Nanobody variants against a bacterial BrnT family toxin

The target was a bacterial BrnT family toxin: MSVVDGFDWDDGNWPKCARHGVTREEIEAALLGEPYVLPDRTGLAGEVRLNAVGRSRDGRHLFIVFTLRQRGGRHLLRPISARYMHAKEIAHYERHQKARRRET

The starting nanobody, numbered sequentially along its chain, was: EVQLVESGGGVVQPGRSLRLSCAASGFTLQYAIMSWVRQAPGKGLEWIGDIDLLGEIDYNPSLKSLVTISRDDSTNTLYLQMNSLRAEDTAIYYCAKGKWLKRGSYDLWGKGTLVTVSS

Co-folded model of the target and the binder:
Amino acid sequence: MSVVDGFDWDDGNWPKCARHGVTREEIEAALLGEPYVLPDRTGLAGEVRLNAVGRSRDGRHLFIVFTLRQRGGRHLLRPISARYMHAKEIAHYERHQKARRRET
Amino acid sequence: EVQLVESGGGVVQPGRSLRLSCAASGFTLQYAIMSWVRQAPGKGLEWIGDIDLLGEIDYNPSLKSLVTISRDDSTNTLYLQMNSLRAEDTAIYYCAKGKWLKRGSYDLWGKGTLVTVSS
Repeated sequence: MSVVDGFDWDDGNWPKCARHGVTREEIEAALLGEPYVLPDRTGLAGEVRLNAVGRSRDGRHLFIVFTLRQRGGRHLLRPISARYMHAKEIAHYERHQKARRRET
Repeated sequence: EVQLVESGGGVVQPGRSLRLSCAASGFTLQYAIMSWVRQAPGKGLEWIGDIDLLGEIDYNPSLKSLVTISRDDSTNTLYLQMNSLRAEDTAIYYCAKGKWLKRGSYDLWGKGTLVTVSS
């Protein structure tokens, strides 16, 4: 059973959270897949912000900043910003992931 | 290396309390669904409870009055407090990491720690 009930989309975050043609569907696929998740220390007081590196169905790397929201007993993912990762970022990310796996 | 290491097991008298620890390395417990599961001799796995990334804790109803799950983010450690221990609480106790956003699906297990309740 999923701990979240879906996504929190409204005029406050869509379409402004997306850059350079990133679609809502790509954001949702990346966050519902198995993203690499890190805390974001720039979050608002009382609201935890998280960074995710995830993949669209087409395999593109996305960098997504999101938070968790509760609305009427439902727990939702709220994207805050989303962009495709640049080739240099992807290369760095992949080296980091490879180093992490070797530590096991 | 991604791993979970339980500790704090041992021999304890009935009626006493015991706190188990689960130290995680290679990932942040706060952003995972973490569970305690036990296996008594000759029995299957019994789910004790879990804590999710939203901070919500869910307990096996039959054990709810006897256990408390907590998490210390500064030490990346999960805890299980057990009270009023009985002989039937003798088991190997495991901590387990859930898959992203999914309860009841596990992708990492500790080796377990043995608790023996004996008079």

All structures and binding changes came from a model that predicts and rates each variant's interface, and none was measured.

(1) The first variant swapped binder Ile33 to Pro, Leu101 to Pro and Arg103 to Tyr. All three original residues lay against target Val3, and Leu101 also touched Val4. In CDR3, the Leu101 backbone hydrogen-bonded to target Ser2 and Val3, and the Arg103 backbone to Met1. Computed binding went down sharply from the starting design, and the binder could not be placed reliably. Proline lacks an amide hydrogen and may have disrupted the backbone pairing, although the swaps were not tested separately.

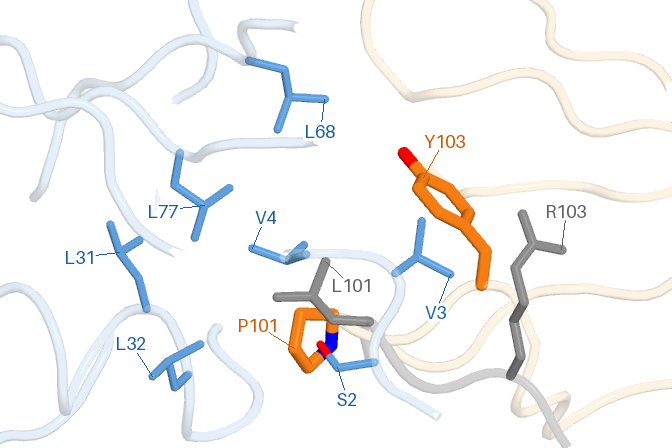
Leu101 to Pro and Arg103 to Tyr near target Ser2, Val3 and Val4, with old side chains in gray, new ones in orange and target residues in blue. Throughout, dashed lines are the polar contacts of just the one model drawn; the discussion ignores those that don't recur across predictions.

(2) Binder Trp100 was swapped to Phe. The tryptophan rested against target Pro35, Val37 and Phe66 and hydrogen-bonded to the backbone of target Leu31. This swap was predicted to weaken binding greatly, and no dependable bound structure emerged. Phenylalanine is smaller and lacks the indole NH, so it probably gave up both packing and a polar anchor, with no other swap to compensate.

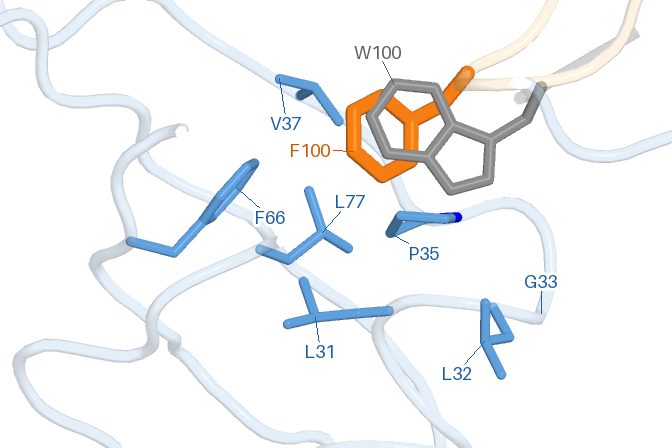
Trp100 to Phe among target Leu31, Pro35, Val37 and Phe66.

(3) The swap of Gly26 to His altered a CDR1 residue that only grazed target Arg100. Computed binding went down, and the binder's placement became uncertain. So marginal a contact did not explain the loss, though the loop may have needed a backbone shape that glycine adopts easily.

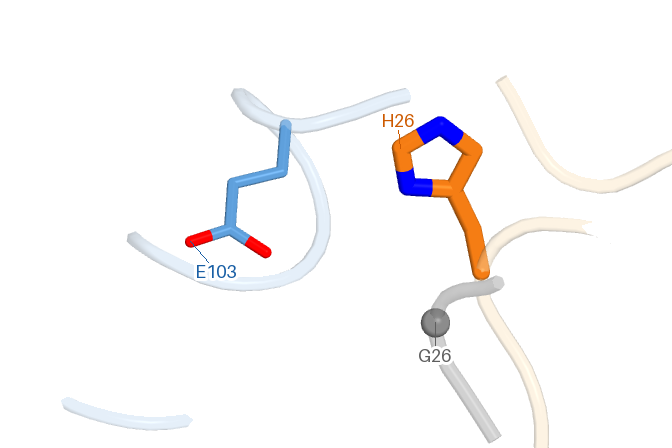
Gly26 to His, shown with target Glu103.

(4) Binder Ile33, which sat against target Val3, was swapped to Thr. Predicted binding weakened, and the modelled complex was too uncertain to assign contacts. A smaller, more polar side chain was probably a poorer partner for the hydrophobic valine.

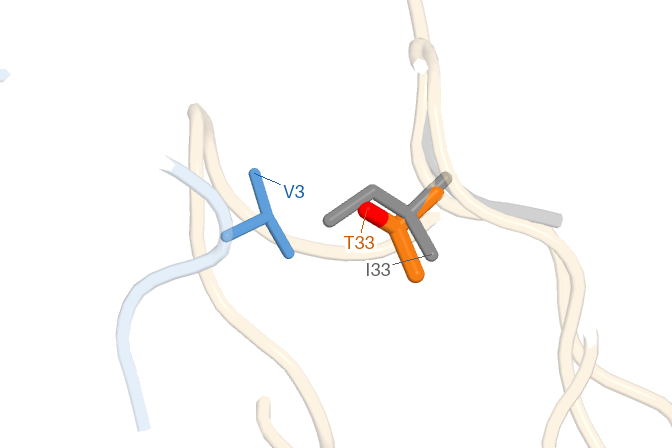
Ile33 to Thr beside target Val3.

(5) This variant combined binder Tyr31 to Pro, Leu53 to Lys and Arg103 to Pro. Tyr31 had touched target Pro39 and Leu50, Leu53 had touched Leu68, and Arg103 had lain against Val3 while pairing with the Met1 backbone. Computed binding fell steeply, leaving no trustworthy docked structure. The prolines may have distorted their loops and the lysine may have brought charge to a nonpolar surface, but no single swap could be blamed.

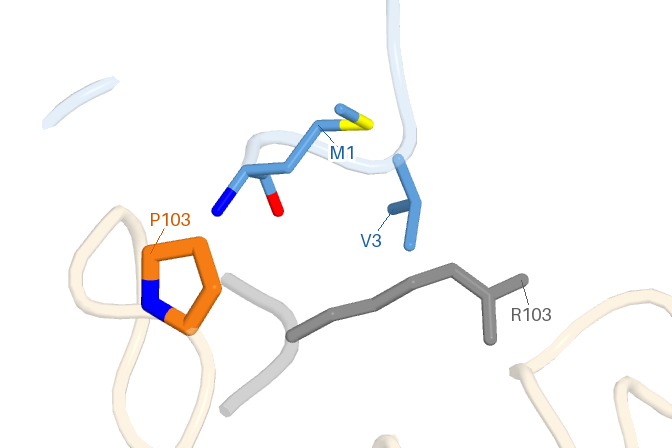
Arg103 to Pro near target Met1 and Val3, with the variant laid onto the earlier design's pose.

(6) Still from the starting design, binder Tyr31 was swapped to Leu, Ala32 to Tyr and Leu54 to Trp. Tyr31 had contacted target Pro39 and Leu50, Ala32 had no consistent partner, and Leu54 had contacted target Leu68 and His75. Together the swaps were predicted to strengthen binding greatly, and all were carried forward in the best design so far. Binder Leu31 lay against target Val37, Leu38 and Leu50, while Tyr32 made no lasting contact. Trp54 kept the leucine's partners, reached target Val4 and Leu77, and hydrogen-bonded to the Arg69 backbone. Elsewhere, binder Thr28 met target Pro39 and Glu56 bonded to target Gln70, while Leu101 lost its packing against target Val3. The broad indole plausibly covered more hydrophobic surface, but the gain belonged to the swaps as a group.

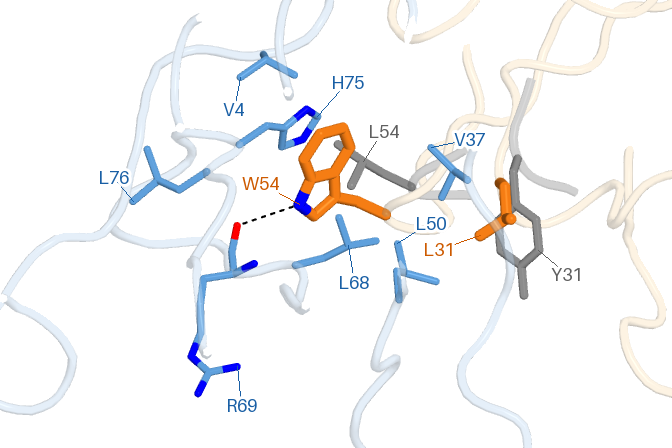
Leu54 to Trp and Tyr31 to Leu with target Val4, Val37, Leu50, Leu68, Arg69 and His75.

(7) Binder Leu53, now only in light contact with target Leu68, was swapped to Gln. Computed binding dropped far below that of the best design so far. The glutamine brushed target Val3 and Leu68, a change too small to account for the loss. One possibility was that a polar amide was costly to shield from water between these nonpolar residues.

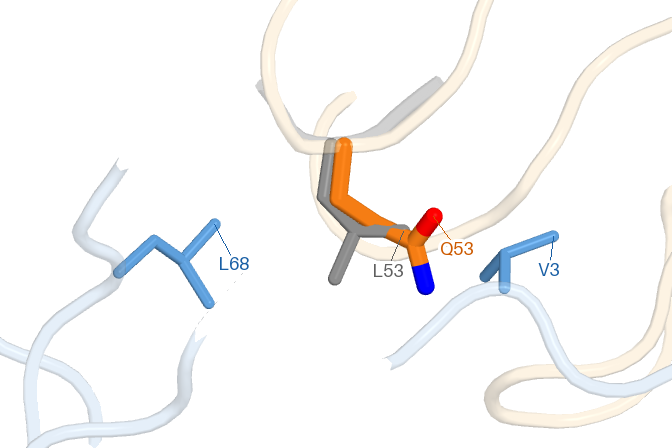
Leu53 to Gln near target Val3 and Leu68.

(8) Binder Leu101 was swapped to Met. The leucine had touched target Val4 and formed a main-chain hydrogen bond with Val3. The swap was predicted to weaken binding. Methionine kept these interactions and added packing against target Val3 and Leu77, so the contacts did not explain the result. Its flexible chain may have cost more to hold in place.

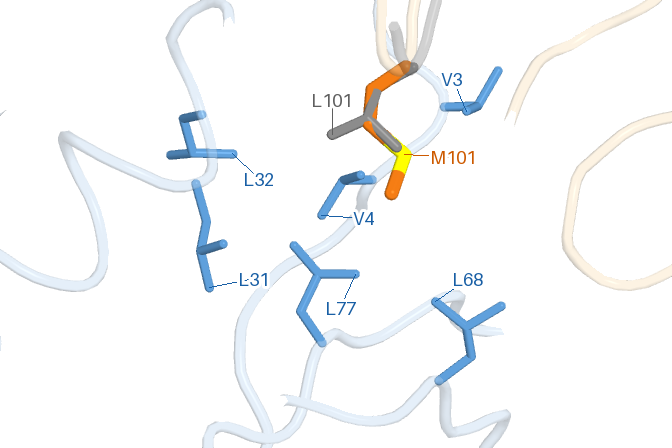
Leu101 to Met with target Val3, Val4 and Leu77.

(9) The next variant swapped binder Tyr32 to Ile, Ile33 to Leu and Trp54 to Tyr. Tyr32 had no regular partner, Ile33 touched target Val3, and Trp54 covered target Val4, Leu68, His75 and Leu77 while bonding to the Arg69 backbone. Computed binding stayed about level, and the swaps were not kept. Ile32 also lacked a steady contact, and Leu33 only skimmed Val3. Tyr54 lay against target Val4, Leu68, Gln70 and His75 and hydrogen-bonded to the Leu76 backbone, suggesting that another aromatic ring could do similar work.

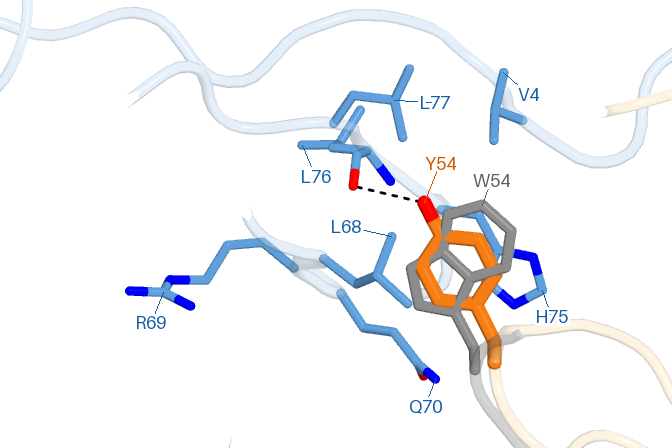
Trp54 to Tyr among target Val4, Leu68, Gln70, His75 and Leu76.

(10) Binder Glu56 was swapped to Tyr. The glutamate had hydrogen-bonded to target Gln70 and His75 and leaned on the histidine. Predicted binding was essentially unchanged, so the swap was set aside. Tyrosine stayed against His75 without the hydrogen bonds, while binder Trp54 gained a bond to the target Leu76 backbone. Either these changes offset each other or the glutamate's bonds had been worth little.

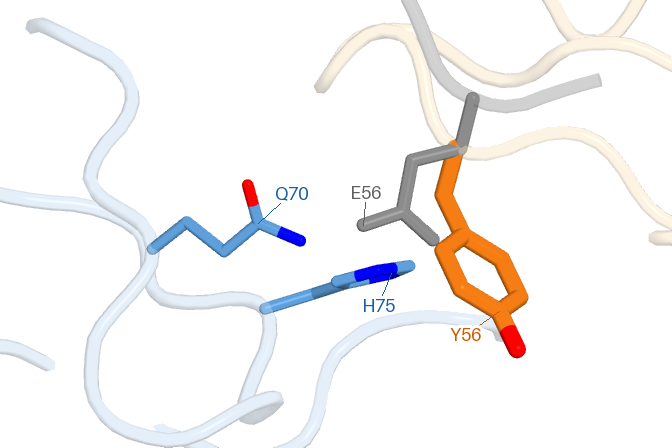
Glu56 to Tyr beside target Gln70 and His75.

(11) Binder Leu31 to Met, Trp100 to Ile and Arg103 to Ile were tried together. The leucine had touched target Val37, Leu38 and Leu50. The tryptophan had engaged target Pro35, Val37, Phe66 and the Leu31 backbone, and the arginine had engaged Val3 and the Met1 backbone. A large fall in computed binding followed, with no reliable placement of the binder. Removing the indole without adding bulk nearby was a likely contributor, given variant 2, though the other swaps may also have mattered.

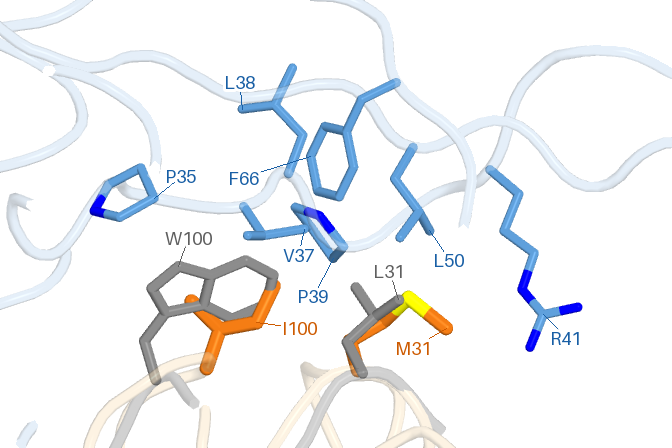
Trp100 to Ile and Leu31 to Met with target Pro35, Val37, Leu38, Leu50 and Phe66.

(12) Binder Glu56, the hydrogen-bond partner of target Gln70 and His75, was swapped to Thr. Computed binding went up, making this the best design so far. Threonine lost the Gln70 bond but still touched and hydrogen-bonded to His75. New bonds joined binder Asp52 to target His75 and binder Trp54 to the target Leu76 backbone. The latter had also appeared with Tyr56, so it was unlikely to explain the gain alone. A short polar side chain may have let CDR2 settle better around the histidine.

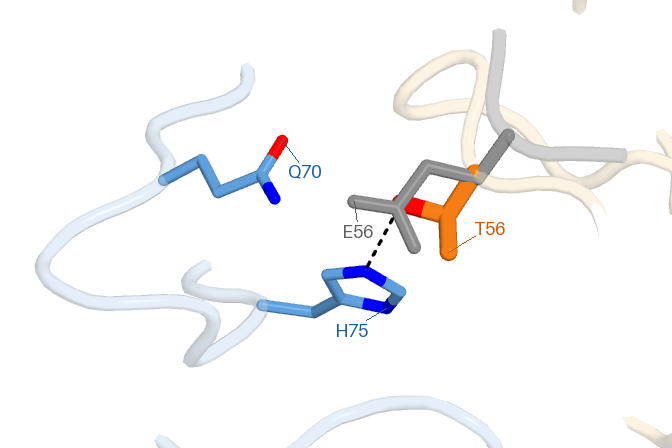
Glu56 to Thr beside target Gln70 and His75.

(13) This variant swapped binder Gln30 to Arg, Leu31 to Phe and Trp54 to Phe. Gln30 had grazed target Val48, and Leu31 had lain along target Val37, Leu38, Pro39 and Leu50. Trp54 had covered target Val4, Leu68 and His75 through Leu77, bonding to the Arg69 and Leu76 backbones. Predicted binding hardly moved, and the swaps were not retained. Arg30 still only grazed Val48, and Phe31 met target Pro39, Val48 and Leu50. Phe54 lost the tryptophan's hydrogen bonds but kept much of its packing and bonded to target Gln70 through its own backbone. Binder Asp52 lost its bond to His75. Aromatic coverage at position 54 seemed to matter more than any particular hydrogen bond.

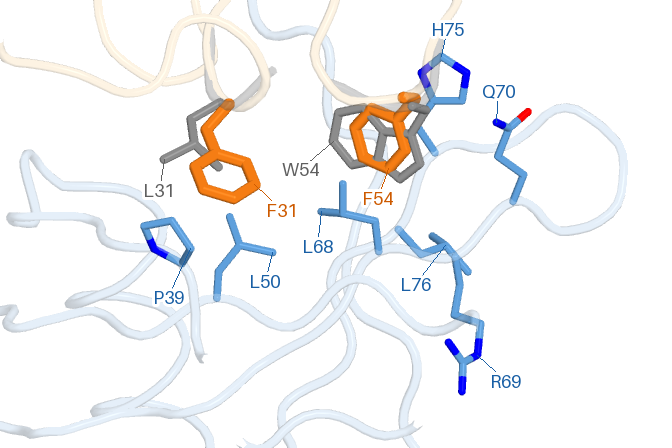
Trp54 to Phe and Leu31 to Phe with target Pro39, Leu50, Leu68, Gln70 and His75.

(14) Binder Asp52, which hydrogen-bonded to target His75, was swapped to Asn. The swap was predicted to strengthen binding and joined Thr56 in the best design so far. Asparagine made only faint contact with His75, while binder Trp54 gained packing against target Arg69. A neutral amide may have been easier than a charged carboxylate to accommodate beside a hydrophobic patch, even at the cost of the bond.

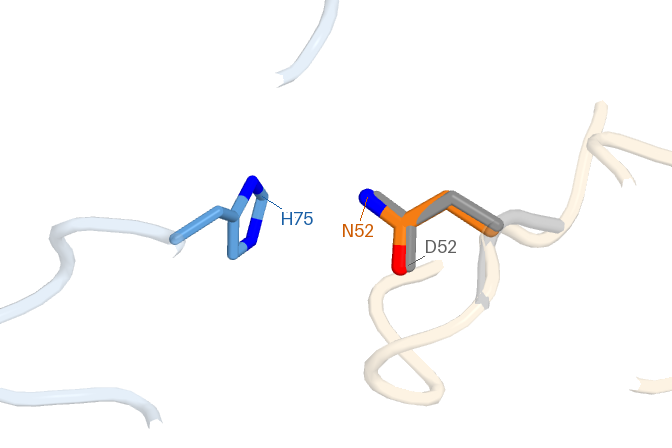
Asp52 to Asn near target His75.

(15) Binder Ser105, which had no persistent contact with the target, was swapped to Asn. Computed binding remained about the same, and serine was kept. The asparagine just reached target Met1, apparently too peripheral a contact to matter.

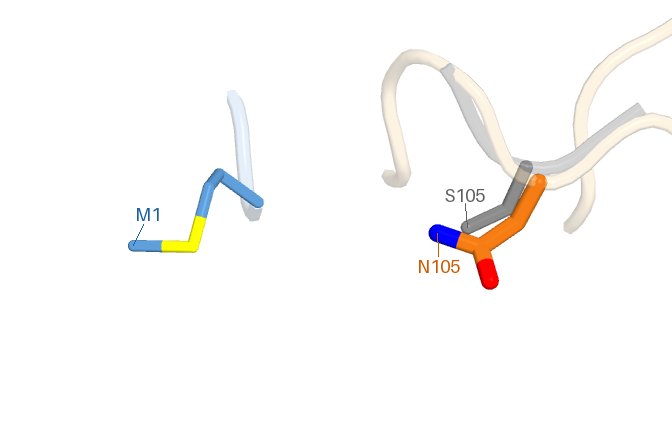
Ser105 to Asn near target Met1.

(16) Binder Leu53 was swapped to Met, Trp100 to Ile and Leu101 to Phe. Leu53 had touched target Leu68, Trp100 had engaged target Pro35, Val37, Phe66 and the Leu31 backbone, and Leu101 had touched target Val4 and paired with Val3. Predicted binding held roughly steady, and the swaps were not adopted. Met53 contacted target Leu50 and Leu68. Ile100 packed only against Val37, but Phe101 kept the leucine's interactions and reached target Pro35, Phe66 and Leu77. Target Glu34 bonded to the binder backbone at positions 100 to 102 and touched binder Lys99 and Lys102, while binder Thr28 and Trp54 lost packing against Pro39 and Arg69, respectively. Phe101 apparently filled part of the space the tryptophan had left, which could explain the contrast with variant 11.

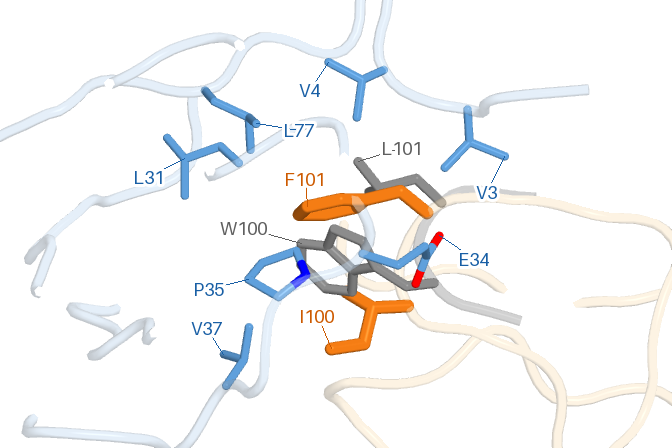
Leu101 to Phe and Trp100 to Ile with target Val3, Val4, Glu34, Pro35, Val37 and Leu77.

The best design overall was variant 14, which carried Tyr31 to Leu, Ala32 to Tyr, Asp52 to Asn, Leu54 to Trp and Glu56 to Thr. Its interface was modelled with confidence, and its predicted binding was far stronger than that of the starting design.

Its sequence was: EVQLVESGGGVVQPGRSLRLSCAASGFTLQLYIMSWVRQAPGKGLEWIGDINLWGTIDYNPSLKSLVTISRDDSTNTLYLQMNSLRAEDTAIYYCAKGKWLKRGSYDLWGKGTLVTVSS

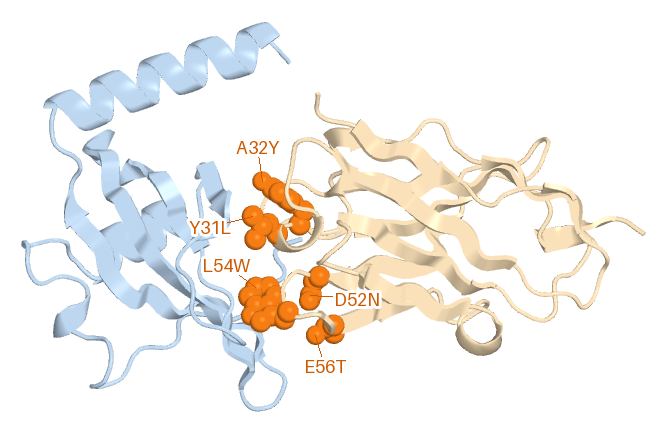
The final complex, with the target in pale blue, the binder in pale orange and the side chains that differ from the start as orange spheres.

Against this target, the predictions favored broad hydrophobic coverage secured by hydrogen bonds to the target's backbone. In CDR3, they favored Trp100 against target Pro35, Val37 and Phe66, and its loss was tolerated only in a variant where Phe101 reached into that site. Binder Leu101 and Arg103 paired through their backbones with the target's N-terminus.

In CDR2, the predictions favored designs with an aromatic residue at position 54 over target Val4, Leu68 and His75, a nonpolar residue at 53, and small, neutral polar residues in place of the acids at 52 and 56. In CDR1, the favored designs had hydrophobic side chains at position 31, facing target Pro39 and Leu50, and at 33, facing Val3.

The predictions disfavored polar swaps at binder positions 33 and 53, histidine in place of Gly26, and the lone swaps Trp100 to Phe and Leu101 to Met. They also disfavored the combinations that put prolines into CDR1 and CDR3. Extra contacts or hydrogen bonds did not by themselves mean stronger computed binding.